# Interface substitutions in a minibinder against an AsnC/Lrp domain protein

The target was a transcription regulator AsnC/Lrp ligand binding domain-containing protein from Chloroflexota.

Target sequence: MGTRVYILIETTVGKTTEVAQALESLKMITSVDTVTGPYNIIGIAEAESLASIGDLISEGMHRIPGIEKTITCLSVSN

Starting minibinder sequence: SELTLHAKINLKGKTIEGVSEPHDSEDPGREFFLVEVELDDKIYLFIFEYDEKTGEIKKWAFEADANGHHFEQVSEDDYDVEAEIEN

Predicted complex (target, then binder):
């Protein structure tokens, strides 16, 4: 019950591990995986509402050096 | 935005049709779409990047376990995707 989003993150070269560790400390983040491809990290955030996820992640992610681009995708279970 | 992505995905011998509206991004002039598929106790994310100026669609796939953990990129040899954008 609740809202899940996937967060796709492109990091600065050489910063992926540091960014992943910092993301794991944010509230509502339930998973952080390092991947290959056009993005370096896929994170999952879960909370009771999308607004809660957006507010907390946006504030917390602003403080993480090494993030180049983020894309937030709402999970729609079918 | 009025854009909608329609995808026809062939994965593990199955044909899956997905529809996605754009997702929030920090990249002006590009739209991002996601089709989420559950198959064989795994979750697949098909990600599409659409360049509004050129009409180019780039695509990638990731798979994870049923809980959405342990994502890995899926090889392009393991699926086929046809995607188009509608207004």
């Amino acid at each position: 019950m609740g809202t899940r989003v996937y967060i796709l993150i492109e990091t600065t070269v050489g910063k992926t591990t540091e960014v992943a560790q910092a993301l794991e400390s944010l509230k509502m983040i339930t998973s952080v995986d390092t991947v290959t491809g056009p993005y370096n990290i896929i994170g999952i955030a879960e909370a009771e509402s999308l607004a809660s996820i957006g507010d907390l992640i946006s504030e917390g992610m602003h403080r993480i050096p090494g993030i180049e681009k983020t894309i937030t995708c709402l999970s729609v279970s079918n | 935005s009025e854009l909608t992505l329609h995808a026809k995905i062939n994965l593990k011998g199955k044909t899956i049709e997905g529809v996605s509206e754009p997702h929030d991004s920090e990249d002006p002039g590009r739209e991002f779409f996601l089709v989420e598929v559950e198959l064989d106790d795994k979750i697949y994310l098909f990600i599409f990047e659409y360049d509004e100026k050129t009409g180019e669609i780039k695509k990638w796939a990731f798979e994870a376990d049923a809980n959405g953990h342990h994502f890995e990129q899926v090889s392009e040899d393991d699926y086929d995707v046809e995607a188009e954008i509608e207004n």

All structures and binding outcomes described here were computed rather than measured.

## The binder's central strands

The Ile47Thr mutant was predicted to engage the target far more strongly than the starting design. On the binder's fourth strand, isoleucine had packed against target Leu8, whereas threonine met target Tyr39, as did binder Phe62. The smaller, polar side chain may have suited the tyrosine's hydroxyl group and let the surfaces settle closer. This mutant became the current lead.

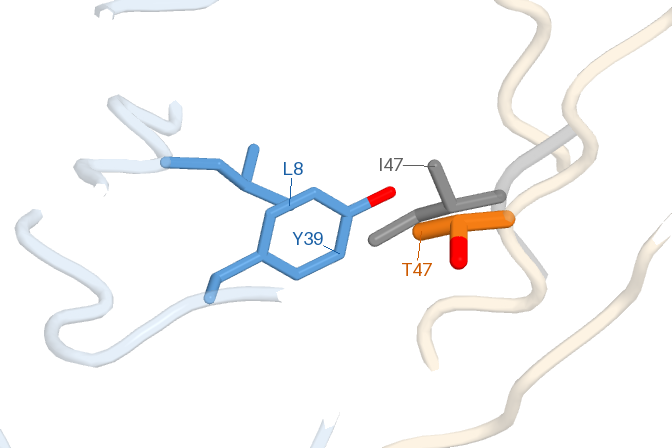
Ile47Thr is shown with the old side chain in gray, the new one in orange, and target Leu8 and Tyr39 in blue. The close-ups each come from a single predicted structure, whose polar contacts are dashed; a bond that most other predictions lack is treated as absent in the text.

Once Leu3Asp, Glu38Arg and Asp78Glu were introduced, the modelled interaction strengthened, and all three were carried forward. Binder loop positions 3 and 78 had no lasting target contact before or after. On the third strand, position 38 lost a hydrogen bond to target Ser77 and placed a positive charge near target Arg4. These contacts did not explain the gain.

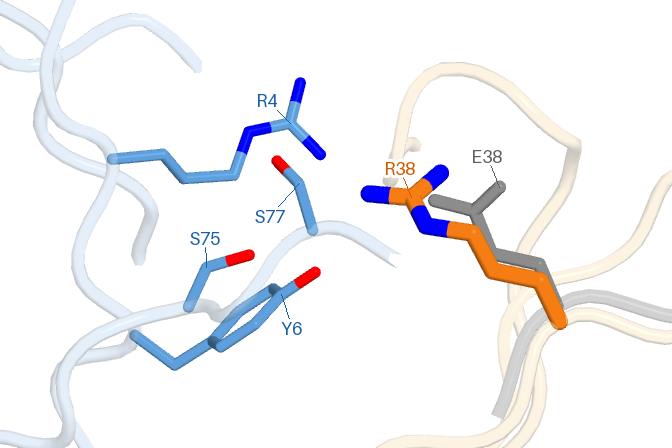
Glu38Arg is shown with target Arg4, Tyr6, Ser75 and Ser77.

## Aromatic contacts and the region around target Lys69

The effect of Phe32Leu with Phe71Met on predicted binding was neutral, and the current lead was retained. On the binder's third strand, Leu32 still met target Leu8, Tyr39 and Ile71, but not Cys73. In a binder loop, Met71 kept the backbone hydrogen bond to target Asp33 and exchanged target Tyr6 for Val35. Both replacements were hydrophobic, which probably preserved enough packing.

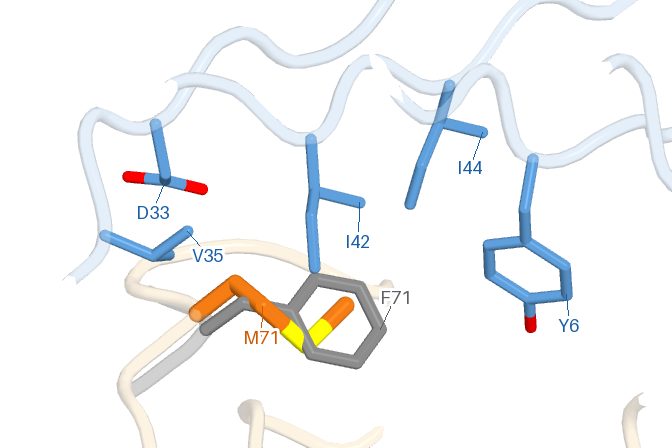
Phe71Met is shown with target Tyr6, Asp33, Val35, Ile42 and Ile44.

The loop substitutions Asp24Asn and Asp27Glu left the computed interaction essentially unchanged and were not kept. Binder position 24 only grazed the target in either form, while the longer Glu27 preserved the salt bridge to target Lys69.

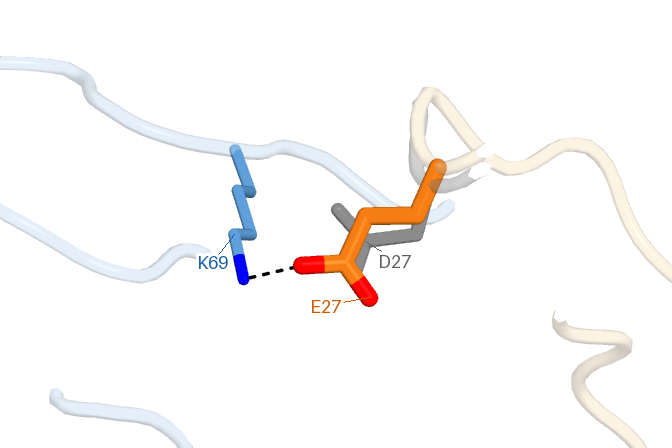
Asp27Glu is shown with target Lys69.

Predicted engagement fell sharply in the Phe32Asp and Leu45Met mutant. Binder Asp32 formed a salt bridge with target Lys69 but gave up the ring's contacts with target Leu8, Tyr39 and Cys73. On the fourth strand, Met45 kept target Tyr6 and added Leu8. A charge beside this largely hydrophobic patch was plausibly costly, although the two substitutions were not separated.

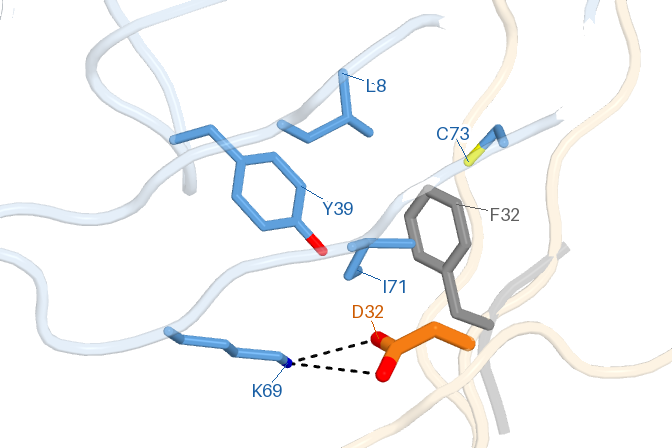
Phe32Asp is shown with target Leu8, Tyr39, Lys69, Ile71 and Cys73.

With Asp24Trp, Trp60Gln and Gly68Asn in place, the modelled interaction weakened greatly. Binder position 24 remained peripheral, and Gln60 on the fifth strand still touched target Pro38, though without an aromatic face. Binder Asn68 lost the glycine's light contacts, and its neighbors Asn67 and His70 lost backbone hydrogen bonds to target Arg4 and Asp33, respectively. Either a reshaped loop or the missing ring could have contributed.

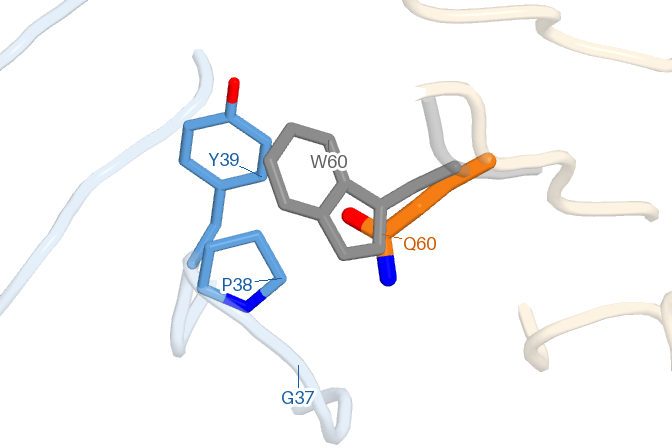
Trp60Gln is shown with target Gly37, Pro38 and Tyr39.

Phe32Tyr with Lys59Val had a neutral effect on predicted binding, so the current lead stood. Binder Tyr32 gained a hydrogen bond to target Lys69 but kept only Ile71 among its former packing partners, perhaps an even trade. Position 59, on the binder's fifth strand, made no consistent target contact in either form.

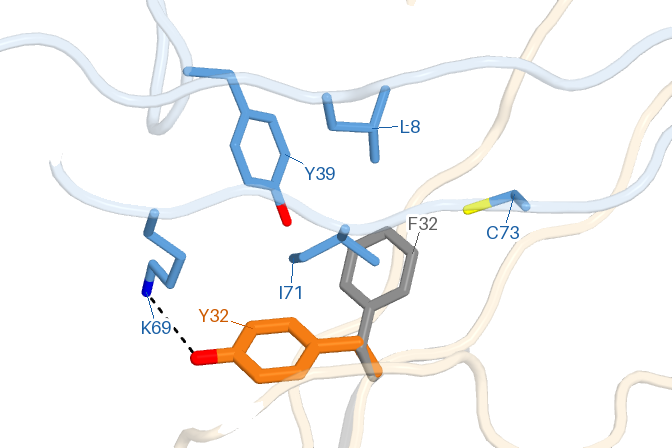
Phe32Tyr is shown with target Leu8, Tyr39, Lys69, Ile71 and Cys73.

Together, Trp60Ser, His69Asn and Tyr79Phe weakened the computed interaction. Binder loop position 69 remained marginal and position 79 stayed off the interface. Ser60 still met target Pro38, but serine offers a proline ring much less surface than tryptophan does. This was a plausible cause, though it was not isolated.

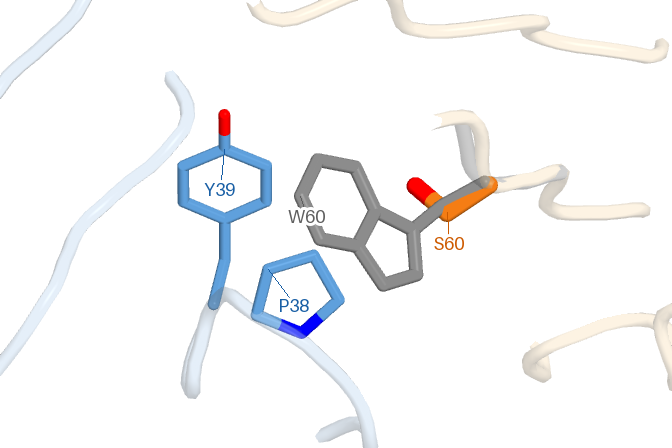
Trp60Ser is shown with target Pro38 and Tyr39.

The Glu26Asn and Phe32Tyr mutant was predicted to engage the target more strongly and became the current lead. Binder Glu26, in a loop, had hydrogen-bonded to target Thr70. Asn26 bonded to the backbone of both Glu68 and Thr70 on the target, and the binder's own backbone at positions 26 and 24 paired with target Thr70 and Thr72. Binder Tyr32 again bonded to target Lys69. Because Phe32Tyr had been neutral alongside Lys59Val, the gain probably reflected closer pairing with this target strand, through Asn26 or the combination.

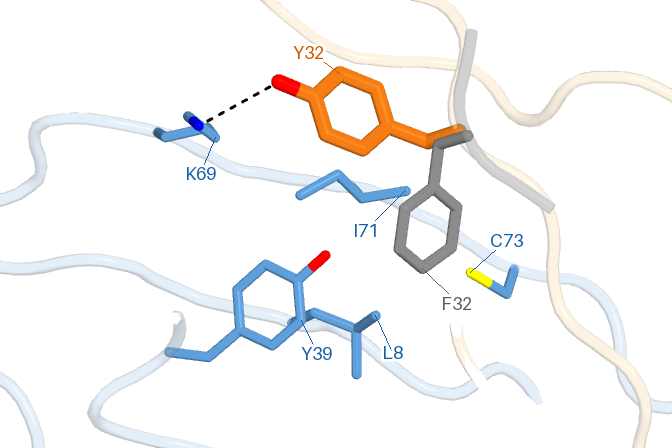
Phe32Tyr is shown among target Leu8, Tyr39, Lys69, Ile71 and Cys73.

## Target Tyr6 and the binder's flanking loops

Once Tyr32Ser and Glu36Lys were introduced, the modelled interaction weakened markedly. Binder Ser32 kept target Ile71 but lost Lys69. Further along the third strand, Lys36 lost the glutamate's hydrogen bonds to target Tyr6 and Ser75, as expected of a side chain that cannot accept them. New contacts with target Val76 and Ser77 apparently did not compensate for the combined losses.

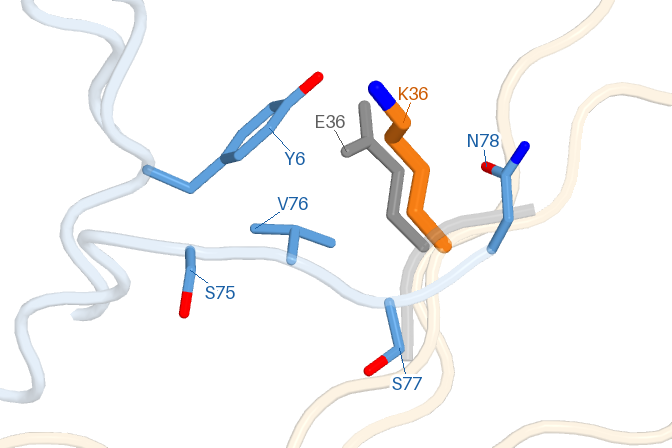
Glu36Lys is shown with target Tyr6, Ser75, Val76, Ser77 and Asn78.

The effect of Glu72Arg on predicted binding was neutral, and it was not adopted. This binder loop position only brushed target Val35 with either side chain, which probably explained its tolerance of charge reversal.

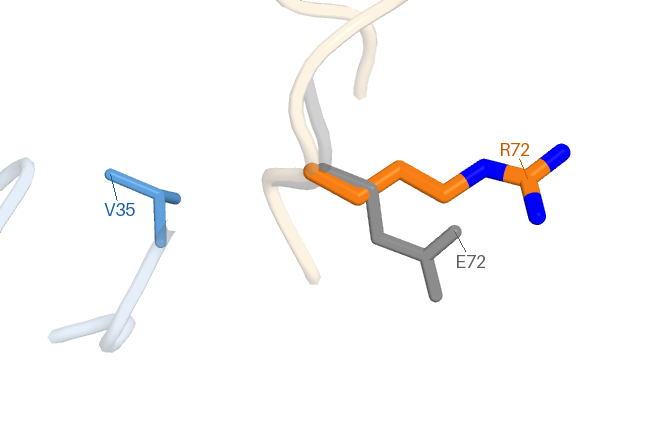
Glu72Arg is shown with target Val35.

His23Thr with Leu45Phe greatly weakened the computed interaction. In the binder loop, Thr23 kept target Cys73 and added Ile71, while nearby Asn26 lost its bond to target Glu68. Binder Phe45 packed against target Tyr6 as leucine had. The bulkier ring may have crowded the interface, but the contacts did not account well for so large a decline.

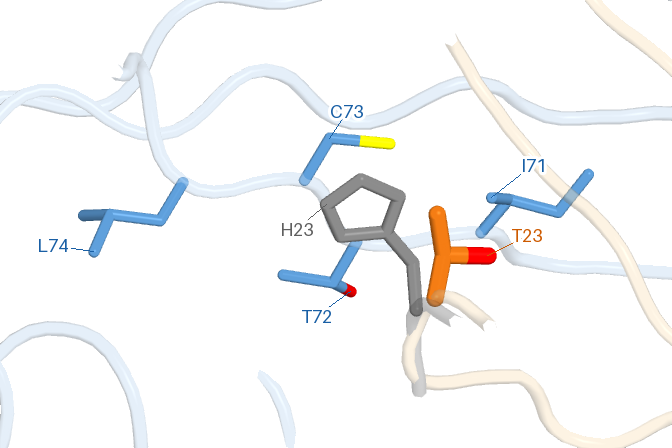
His23Thr is shown with target Ile71, Thr72, Cys73 and Leu74.

The Glu36Tyr mutant's predicted engagement dropped steeply. The new ring still lay against target Tyr6, but the hydrogen bonds to target Tyr6 and Ser75 disappeared. As a lone substitution, it suggested that these two hydroxyl groups favored a carboxylate partner and that packing could not replace it.

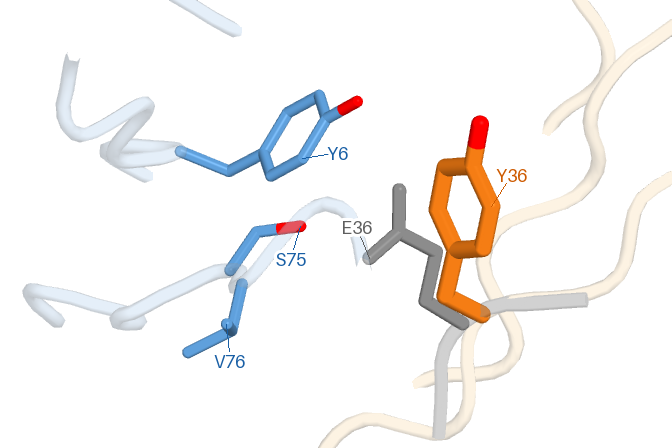
Glu36Tyr is shown with target Tyr6, Ser75 and Val76.

After His23Ser, His69Arg and Gln73Glu were introduced in the binder's loops, the modelled interaction was little altered, and none was kept. Ser23 still touched target Cys73, and Arg69 remained at the margin. Glu73 retained the hydrogen bond to target Thr36 and added one to the backbone of target Gly37, without evident net benefit.

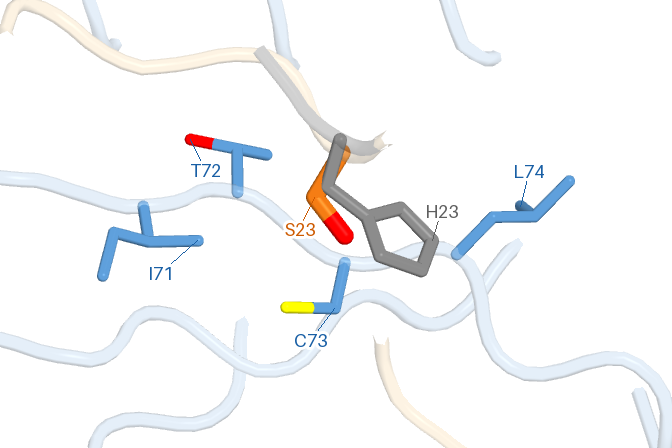
His23Ser is shown with target Ile71, Thr72, Cys73 and Leu74.

## The target's Pro38 loop and Lys69 strand

Asp24Glu with Trp60Phe had a neutral effect on predicted binding, leaving the current lead in place. Binder position 24 bonded to target Thr72 through its backbone with either side chain. Phe60 packed against target Pro38 as tryptophan had. Set beside the glutamine and serine mutants, this suggested that an aromatic ring was useful here and that a smaller one sufficed.

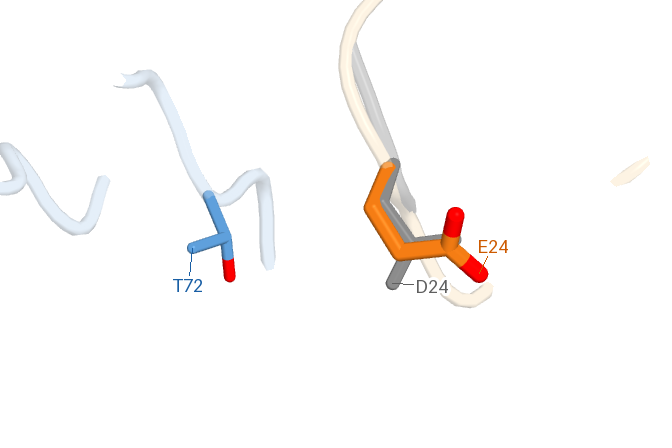
Asp24Glu is shown with target Thr72.

Ser25Thr with Phe62Lys severely weakened the computed interaction. In the binder loop, Thr25 kept target Ile71 and added a bond to the backbone of target Thr70. On the fifth strand, Phe62 had covered target Val35, Tyr39 and Ile42, of which lysine kept only Ile42 while bonding to the backbone of target Thr36. Placing a charge on this hydrophobic patch seemed the likelier cause, although neither substitution was tested alone.

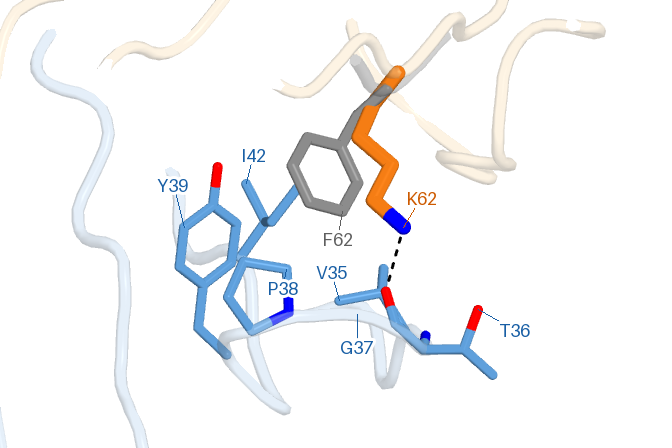
Phe62Lys is shown with target Val35, Thr36, Gly37, Pro38, Tyr39 and Ile42.

The Asp27Ser mutant's predicted engagement remained steady, and the substitution was not kept. Serine still lay against target Lys69 but could not form the salt bridge, suggesting that this charge pair contributed little.

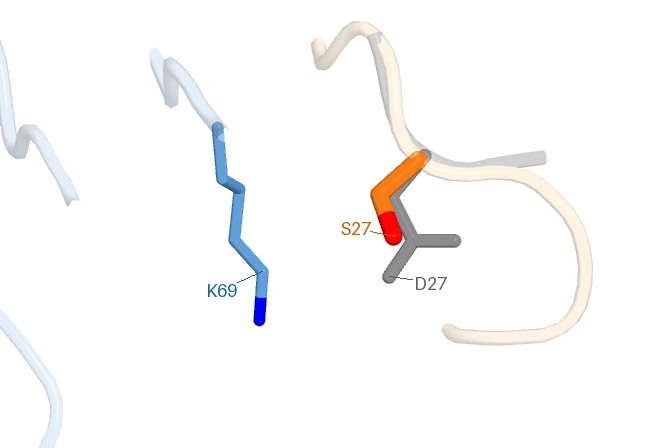
Asp27Ser is shown with target Lys69.

## The interface as a whole

The best design carried Leu3Asp, Glu26Asn, Phe32Tyr, Glu38Arg, Ile47Thr and Asp78Glu. It was predicted to bind far better than the starting design, and its interface was modelled with confidence.

Final sequence: SEDTLHAKINLKGKTIEGVSEPHDSNDPGREYFLVEVRLDDKIYLFTFEYDEKTGEIKKWAFEADANGHHFEQVSEDEYDVEAEIEN

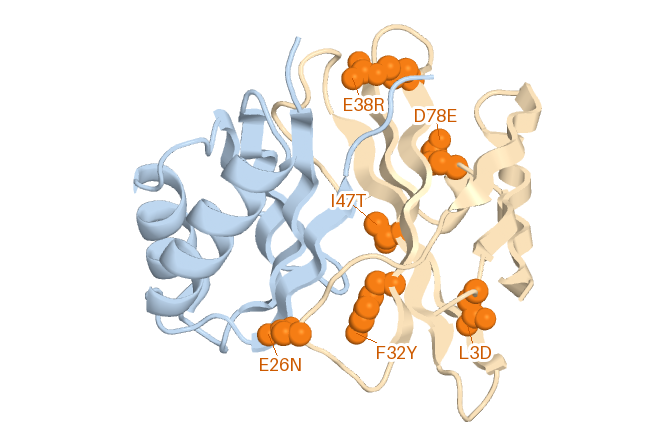
The final complex is shown with the target in pale blue, the binder in pale orange, and side chains that differ from the start as orange spheres.

The predictions most clearly favored a small, polar threonine at binder position 47, beside target Tyr39, and glutamate at position 36, accepting hydrogen bonds from target Tyr6 and Ser75. Less directly, the combined mutants favored aromatic rings at binder positions 60 and 62, against target Pro38 and the Val35, Tyr39 and Ile42 patch. They also supported tyrosine, phenylalanine or leucine at position 32, and asparagine at 26 in a loop paired with the target's backbone. Position 71 accepted either hydrophobic side chain tested, while 27 and 72 tolerated changes of charge.

The predictions disfavored replacing binder Glu36 with a residue that lost its hydrogen bonds. With less certainty about individual causes, they also disfavored small or charged residues at position 32, nonaromatic polar residues at 60 and 62, and replacement of binder Leu45 or Gly68.